The starting design is a 64-residue minibinder set against a DUF433 domain-containing protein from the Microgenomates group. All structures and effects described here are computed, with each verdict resting on a model's assessment of the interface and none on a laboratory measurement.

Target: MHTYQIFSVEGNEIPFIPKKLFSEYPDIVSDLNIHSGWPCIKNTRIKATDIFMAQVLKGYGIEKMVLDFKSMSIKVTKKELEEACRFTIEWLHALNEKKTTKTSK

Starting binder: MMTAEEYVEKAKKSKKGRKALEKLEKFLDEQIKSGLLSEDIKNSKAYIFFLAMMVYQYLNYDNF

The two are predicted to dock like this:
């Protein structure tokens, strides 16, 4: 059953995320008590998609984000921010690959 | 219940939504040109769902 066929604004359902993706990005976690399980940088309430949107939509550089979070006393590293962006891109890959039905694992 | 297609069309009615969609589509086009995404992704439900998901959060939540 695929989670990305219907988007419900009222429901805020999270699209399918393969467990392999979390294994590749151990600093990105899903906790049902934090943003309903949306992927976040561990030990924070920062969604991986927030970092992606800041970079892609607002043009914020990773170095600027590091400085801004430090000024807010939020402990995140450049590595974690870069992983959040890559996680989000690979999430789209995973959603698309599920359509092709081929799983080598 | 609003579909991803319906939400993308709704988002295009505002200047902020149109600009966000343009930036997302341009970014994704670059990924396709570089070979990081397959060319047929633009016809997939994953593509339109991803656009709707990102734009919805951008327009309706307090981001950086």
């Amino acid at each position: 059953m695929h989670t990305y066929q219907i988007f419900s604004v009222e429901g805020n359902e999270i699209p399918f995320i393969p467990k392999k993706l979390f294994s590749e990005y151990p600093d990105i976690v899903s906790d049902l008590n934090i943003h309903s399980g949306w992927p976040c940088i561990k030990n924070t309430r920062i969604k991986a998609t927030d970092i992606f949107m800041a970079q892609v939509l607002k043009g914020y550089g990773i170095e600027k984000m590091v400085l801004d979070f430090k000024s807010m006393s939020i402990k995140v590293t450049k590595k974690e921010l870069e992983e959040a962006c890559r996680f989000t891109i690979e999430w789209l890959h995973a959603l698309n690959e599920k359509k092709t039905t081929k799983t080598s694992k | 219940m609003m579909t991803a297609e319906e939400y993308v069309e709704k988002a295009k009615k505002s200047k902020k939504g149109r600009k966000a969609l343009e930036k997302l589509e341009k970014f994704l086009d670059e990924q396709i040109k570089s070979g990081l995404l397959s060319e047929d992704i633009k016809n997939s439900k994953a593509y339109i769902f991803f656009l709707a998901m990102m734009v919805y959060q951008y327009l309706n939540y307090d981001n950086f």

The binder's fourth helix lies across a largely nonpolar stretch of the target, meeting F7, P15, W38, F52, W91 and L92, among others. Its second helix rests against the target's F52, V56 and L57, while the third helix and the loop before it reach L92, H93 and N96. Both ends of the binder also touch the target.

## Trial 1: F27V

What happens when valine replaces the binder's F27, a second-helix residue lying against the target's F52, V56 and I89?

The change is predicted to be deleterious, and the model can no longer place the binder with confidence. Valine is probably too short to span the three nonpolar side chains that the ring reaches. F27 stays.

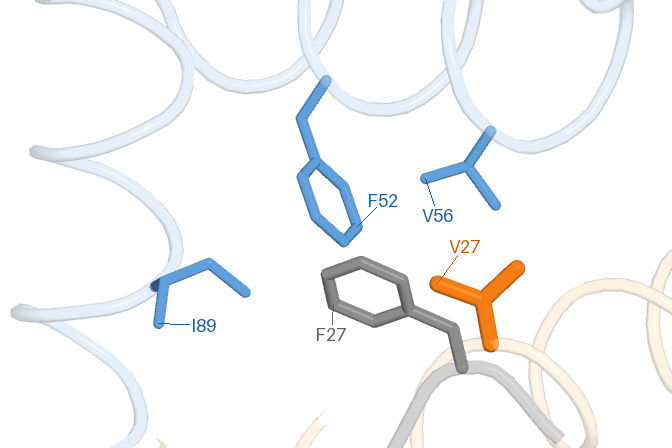
F27V beside the target's F52, V56 and I89, with the old side chain in gray, the new one in orange and target residues in blue. Throughout, dashed lines are the polar contacts of just the one model drawn; only those that persist from model to model count as bonds in the text.

## Trial 2: Y56R

The binder's Y56, in the fourth helix, rests on the target's F7 and V9. How does arginine fare there?

The predicted effect is neutral, so tyrosine remains. Arginine keeps both contacts and adds hydrogen bonds to the backbone of the target's S8 and V9. Their benefit may be offset by the cost of taking a charged group out of water.

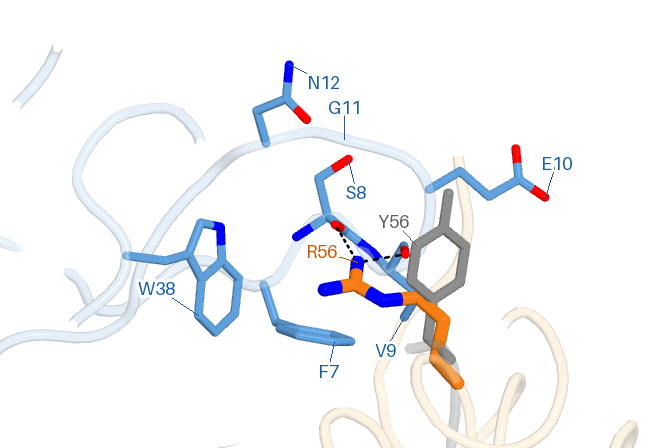
Y56R with the target's F7, S8, V9 and nearby residues.

## Trial 3: A52S

What does serine do in place of the binder's A52, which just grazes the target's F7 from the fourth helix?

Predicted affinity is about the same, and the change is not kept. Serine makes fuller contact with F7, while the binder's M1 loses the target's I6. A hydroxyl seems to fit here without offering much to an aromatic ring.

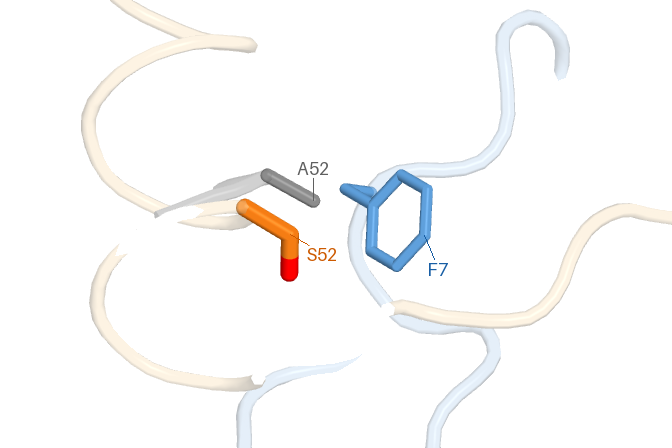
A52S next to the target's F7.

## Trial 4: A46E

Early in the fourth helix, the binder's A46 sits against the target's L95 and N96. What follows if it becomes glutamate?

Predicted affinity is far lower, and no reliable binding arrangement emerges. Alanine likely lets the helices approach closely, whereas glutamate would push extra bulk and a negative charge against a leucine. A46 is retained.

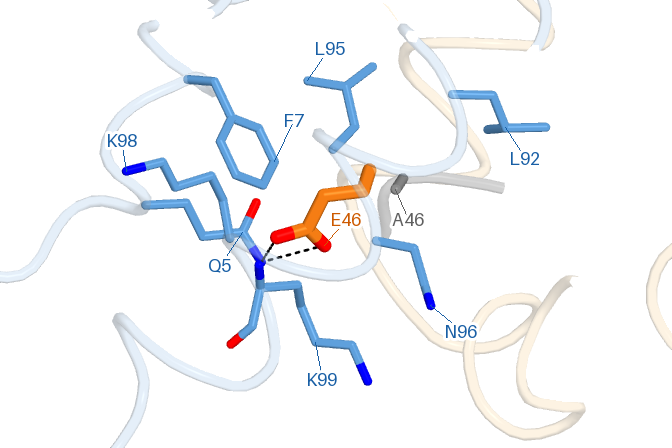
A46E among the target's L92, L95, N96 and their neighbours.

## Trial 5: L28I

The binder's L28, in the second helix, only brushes the target's L92. What comes of swapping it for its isomer, isoleucine?

The swap is predicted to be deleterious and is dropped. The binder's position becomes uncertain, which so faint a contact hardly explains. Isoleucine branches next to the backbone and may disturb the binder's own packing.

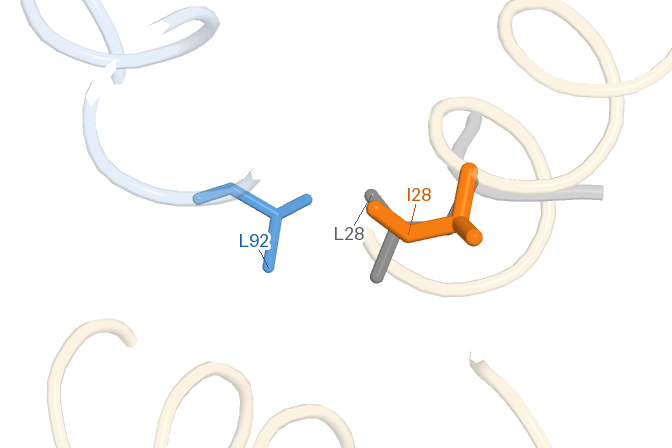
L28I near the target's L92.

## Trial 6: A4L

How does the design respond to leucine in place of the binder's A4, a first-helix residue in marginal contact with the target's F7?

The change is predicted to be strongly deleterious, leaving the model unsure where the binder sits. A residue with little contact can still have little room, and leucine may crowd either the target or the binder's own helices. Alanine stays.

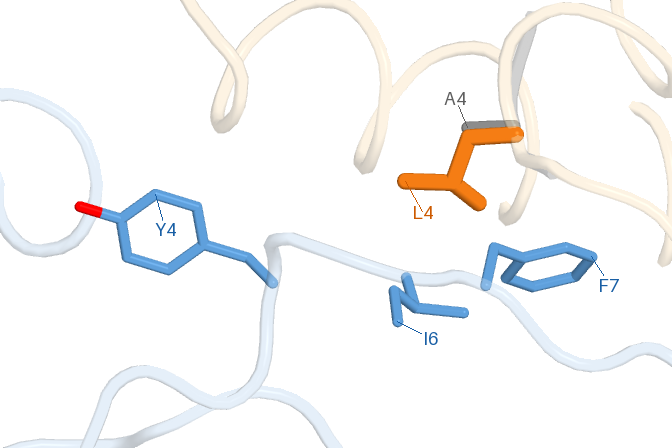
A4L, with the variant laid onto the earlier design's pose, near the target's Y4, I6 and F7.

## Trial 7: M53F

From the middle of the fourth helix, the binder's M53 nestles among the target's P15, W38 and W91. What is the effect of phenylalanine here?

Predicted affinity is lower, with no dependable placement of the binder, so methionine is kept. Although both residues are nonpolar, a flexible chain can probably adapt to the space by the two tryptophans in a way that a rigid ring cannot.

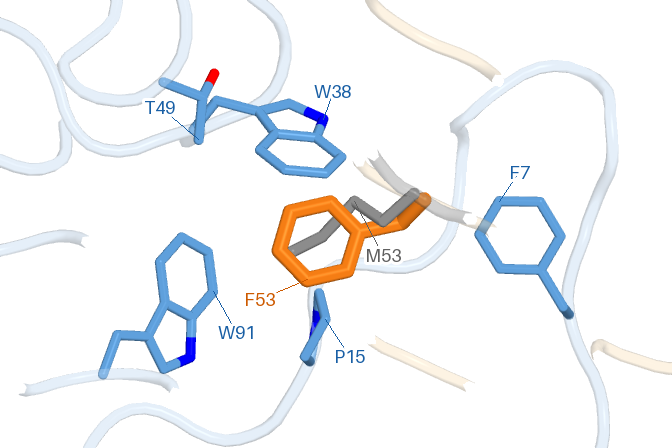
M53F with the target's P15, W38, W91 and surrounding residues.

## Trial 8: L28V

What does the smaller valine do at the binder's L28, with its light touch on the target's L92?

This change is predicted to be deleterious and is set aside. The light touch persists, but the binder's L24 and F50 both lose the target's F52. At the target's H93, the binder's L36 trades a backbone hydrogen bond for a packing contact, and the binder's Q31 gains a hydrogen bond. Since isoleucine also fares poorly, leucine's shape may help hold neighbouring residues in position.

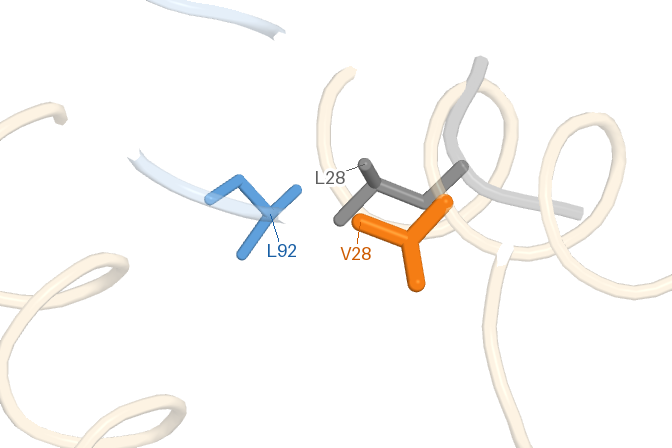
L28V beside the target's L92.

## Trial 9: M1S

The binder's first residue, M1, lies along the target's I6 and S8. What happens when it is shortened to serine?

Predicted affinity is higher, and M1S becomes part of the best design so far. Serine keeps only a faint contact with S8, so the contacts do not explain the gain. A small polar residue may simply suit an exposed chain end.

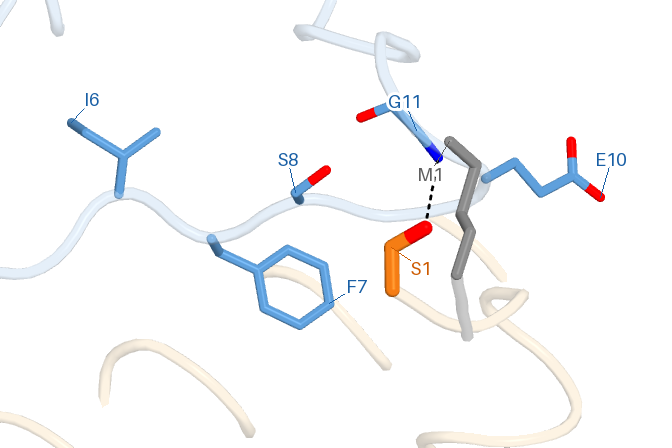
M1S near the target's I6, F7 and S8.

## Trial 10: A20G

In the second helix, the binder's A20 meets the target's L57. What results from removing its methyl group to give glycine?

Relative to the M1S design, predicted affinity is lower, so A20 remains. Contact with L57 dwindles, although the binder's Q57 picks up a hydrogen bond to the target's T49. Glycine's flexibility probably makes this helix less stable.

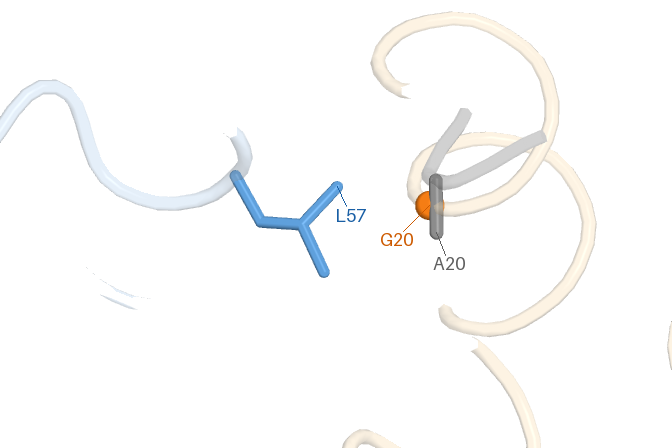
A20G facing the target's L57.

## Trial 11: S38P

The binder's S38, in the loop before the third helix, has no lasting contact with the target. How does proline do in its place?

It is predicted to be beneficial, and S38P joins M1S in the best design so far. The proline ring settles against the target's H93. Besides adding that contact, it may stiffen the loop in a shape that suits the target helix.

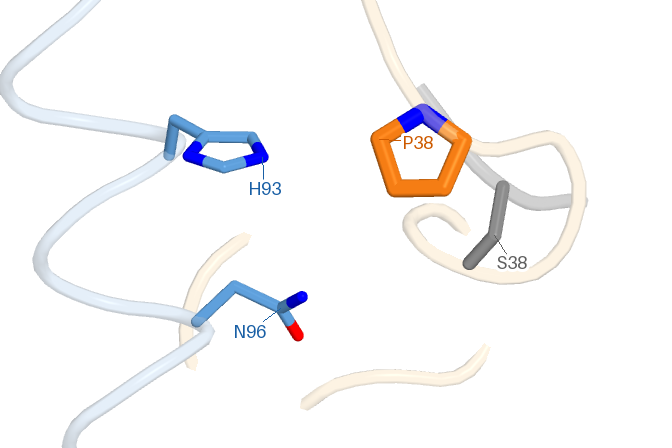
S38P with the target's H93 and N96.

## Trial 12: Y7F

In the best design so far, the binder's first-helix Y7 only skims the target's V9. What does changing it to phenylalanine do?

The change is predicted to be neutral and is not adopted. Phenylalanine makes no consistent target contact, and the binder's L24 loses the target's L57. The tyrosine hydroxyl appears to contribute little.

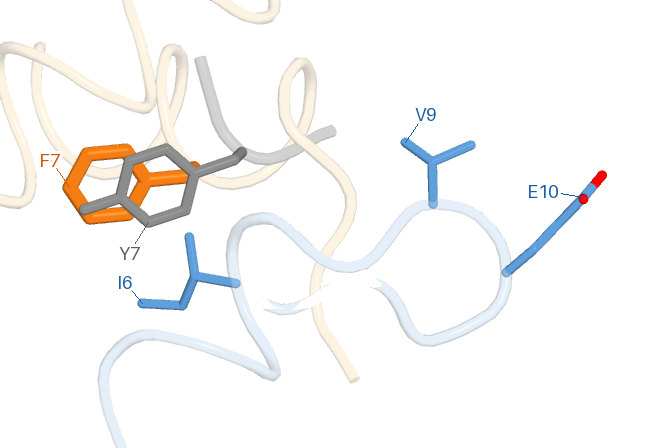
Y7F near the target's I6, V9 and E10.

## Trial 13: A20P

What happens when proline takes over from the binder's A20, against the target's L57?

Predicted affinity is essentially unchanged, and alanine stays. Proline makes only slight contact with L57, and the binder's L24 loses it. Glycine gives a similarly slight contact yet fares worse, which suggests that backbone rigidity matters more here than the contact does. Proline is often tolerated near the start of a helix.

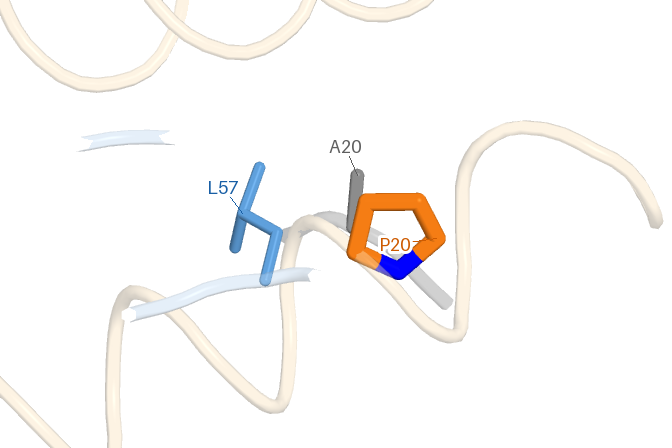
A20P opposite the target's L57.

## Trial 14: Y58R

Late in the fourth helix, the binder's Y58 leans on the target's L57 and K58. How does the design fare with arginine instead?

Predicted affinity falls sharply, and Y58 is retained. Arginine still reaches both residues and adds the target's M53, but the binder's A20 loses L57 and its L28 loses the target's L92. A positive charge probably sits poorly beside a lysine and nonpolar side chains, where a ring can lie flat against both.

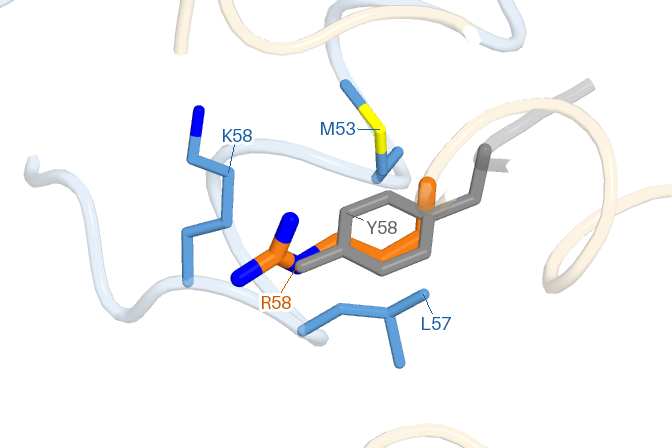
Y58R with the target's M53, L57 and K58.

## Trial 15: Q57V

The binder's Q57, also in the fourth helix, touches the target's W38 and M53 and forms a hydrogen bond with its K47. What is the effect of valine here?

It is predicted to be highly deleterious, so glutamine stays. Valine touches the target's W38 and T49 but gives up M53 and the hydrogen bond, and the binder's A20 loses the target's L57. This spot seems to need both reach and a polar tip.

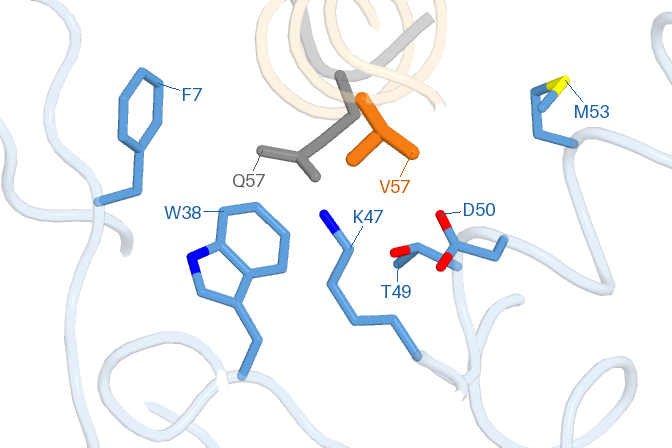
Q57V among the target's W38, K47, T49 and M53.

## Trial 16: Y7K

What does lysine do in place of the binder's Y7, which lies at the fringe of the target's V9?

The predicted effect is neutral, and the change is left out. Lysine finds no regular partner on the target, though the binder's K45 gains contact with the target's K99. With both phenylalanine and lysine tolerated, this position appears to carry little of the interface.

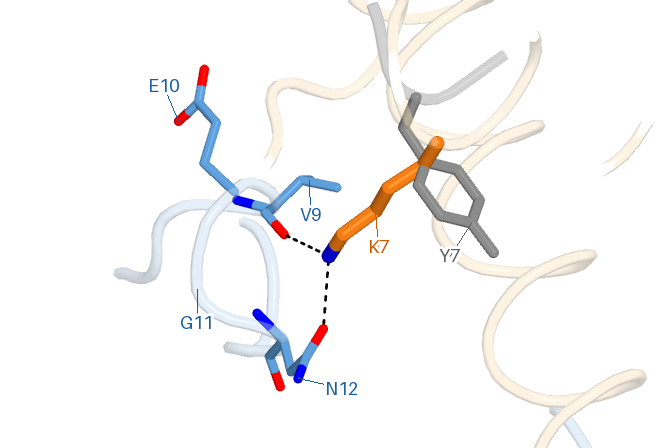
Y7K near the target's V9, E10, G11 and N12.

## Trial 17: M54I

The binder's M54, in the fourth helix, presses against the target's T49 and F52. What follows when it becomes isoleucine?

Predicted affinity is higher, and the best design so far now carries M1S, S38P and M54I. Isoleucine keeps both contacts and adds the target's M53, although the binder's A20 and L24 lose the target's L57. A compact, branched side chain probably fills this space more snugly, with less flexibility to give up on binding.

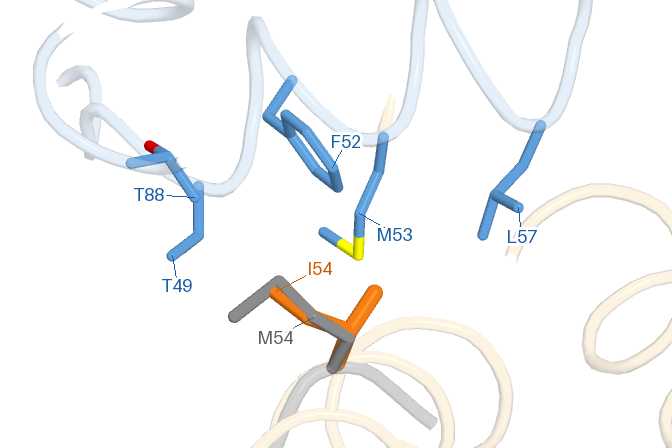
M54I with the target's T49, F52, M53 and nearby residues.

## Trial 18: K45D

Near the start of the fourth helix, the binder's K45 lies against the target's Y4. What comes of reversing its charge with aspartate?

The reversal is predicted to be neutral, and lysine remains. Aspartate makes only glancing contact with the target's Y4 and K99. The position is probably exposed enough to water that either charge will do.

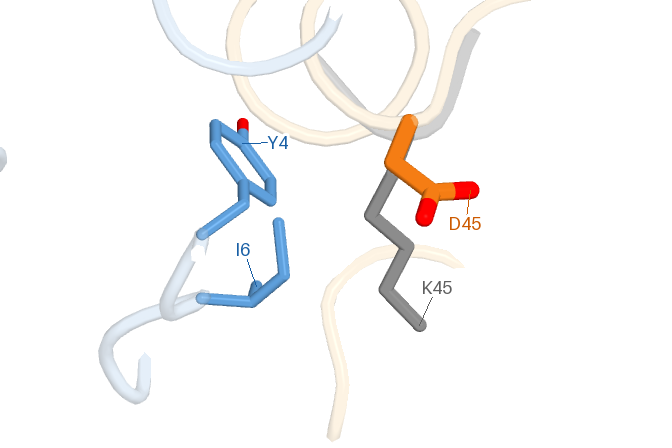
K45D near the target's Y4 and I6.

## Trial 19: F27Y

How does tyrosine fare at the binder's F27, which contacts the target's F52, V56 and I89?

Predicted affinity holds about level, so phenylalanine is kept. Tyrosine retains F52 and V56, while contact with I89 passes to the binder's L37. Taken with the valine result, this suggests that a large ring matters here and that an added hydroxyl is tolerated.

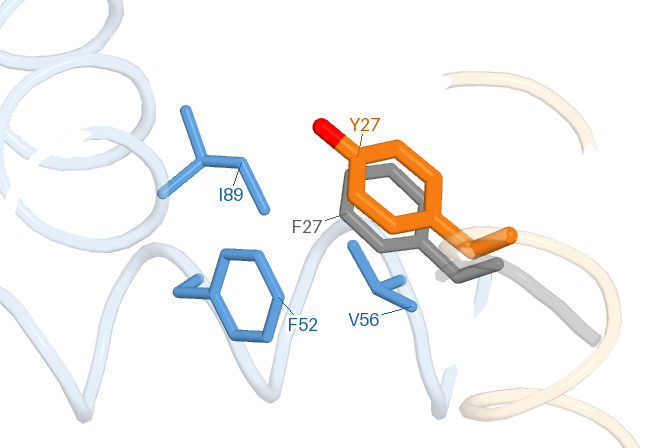
F27Y against the target's F52, V56 and I89.

## The resulting design

The best design overall combines M1S, S38P and M54I. Its predicted affinity is far higher than that of the starting design, and its interface is modelled with confidence.

Final binder: SMTAEEYVEKAKKSKKGRKALEKLEKFLDEQIKSGLLPEDIKNSKAYIFFLAMIVYQYLNYDNF

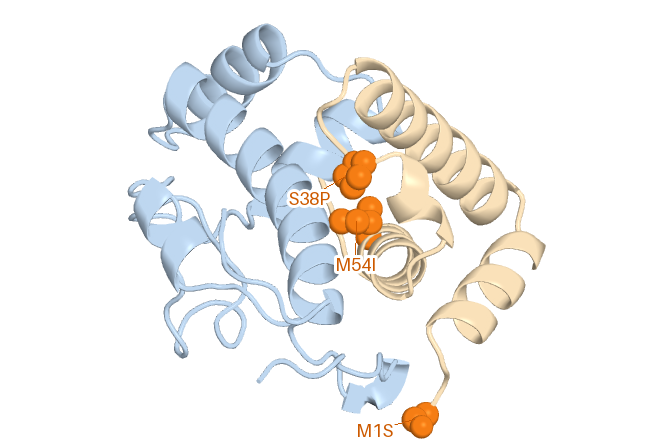
The whole final complex, with the target in pale blue, the binder in pale orange and the side chains that differ from the start as orange spheres.

## What this target wants

The predictions favor a closely fitted, mostly nonpolar fourth helix on the binder. They prefer flexible methionine at 53 by the target's tryptophans, isoleucine at 54 against the target's T49, F52 and M53, and tyrosine at 58 along its L57 and K58. Glutamine at 57 supplies the polar element, with hydrogen bonds to the target's K47 and T49 in the final model. The binder's F49, F50 and F64 also make broad contacts, but their importance is untested.

Elsewhere on the binder, the predictions favor an aromatic ring at 27, leucine at 28, proline at 38 against the target's H93, serine at 1 and small alanines at 4 and 46. Positions 7, 45, 52 and 56 accept the changes tried with no predicted gain.

The changes to avoid, as modelled, are added bulk at 4, a large charged residue at 46, arginine at 58, a ring at 53, valine at 27 or 57, isoleucine or valine at 28, and glycine at 20.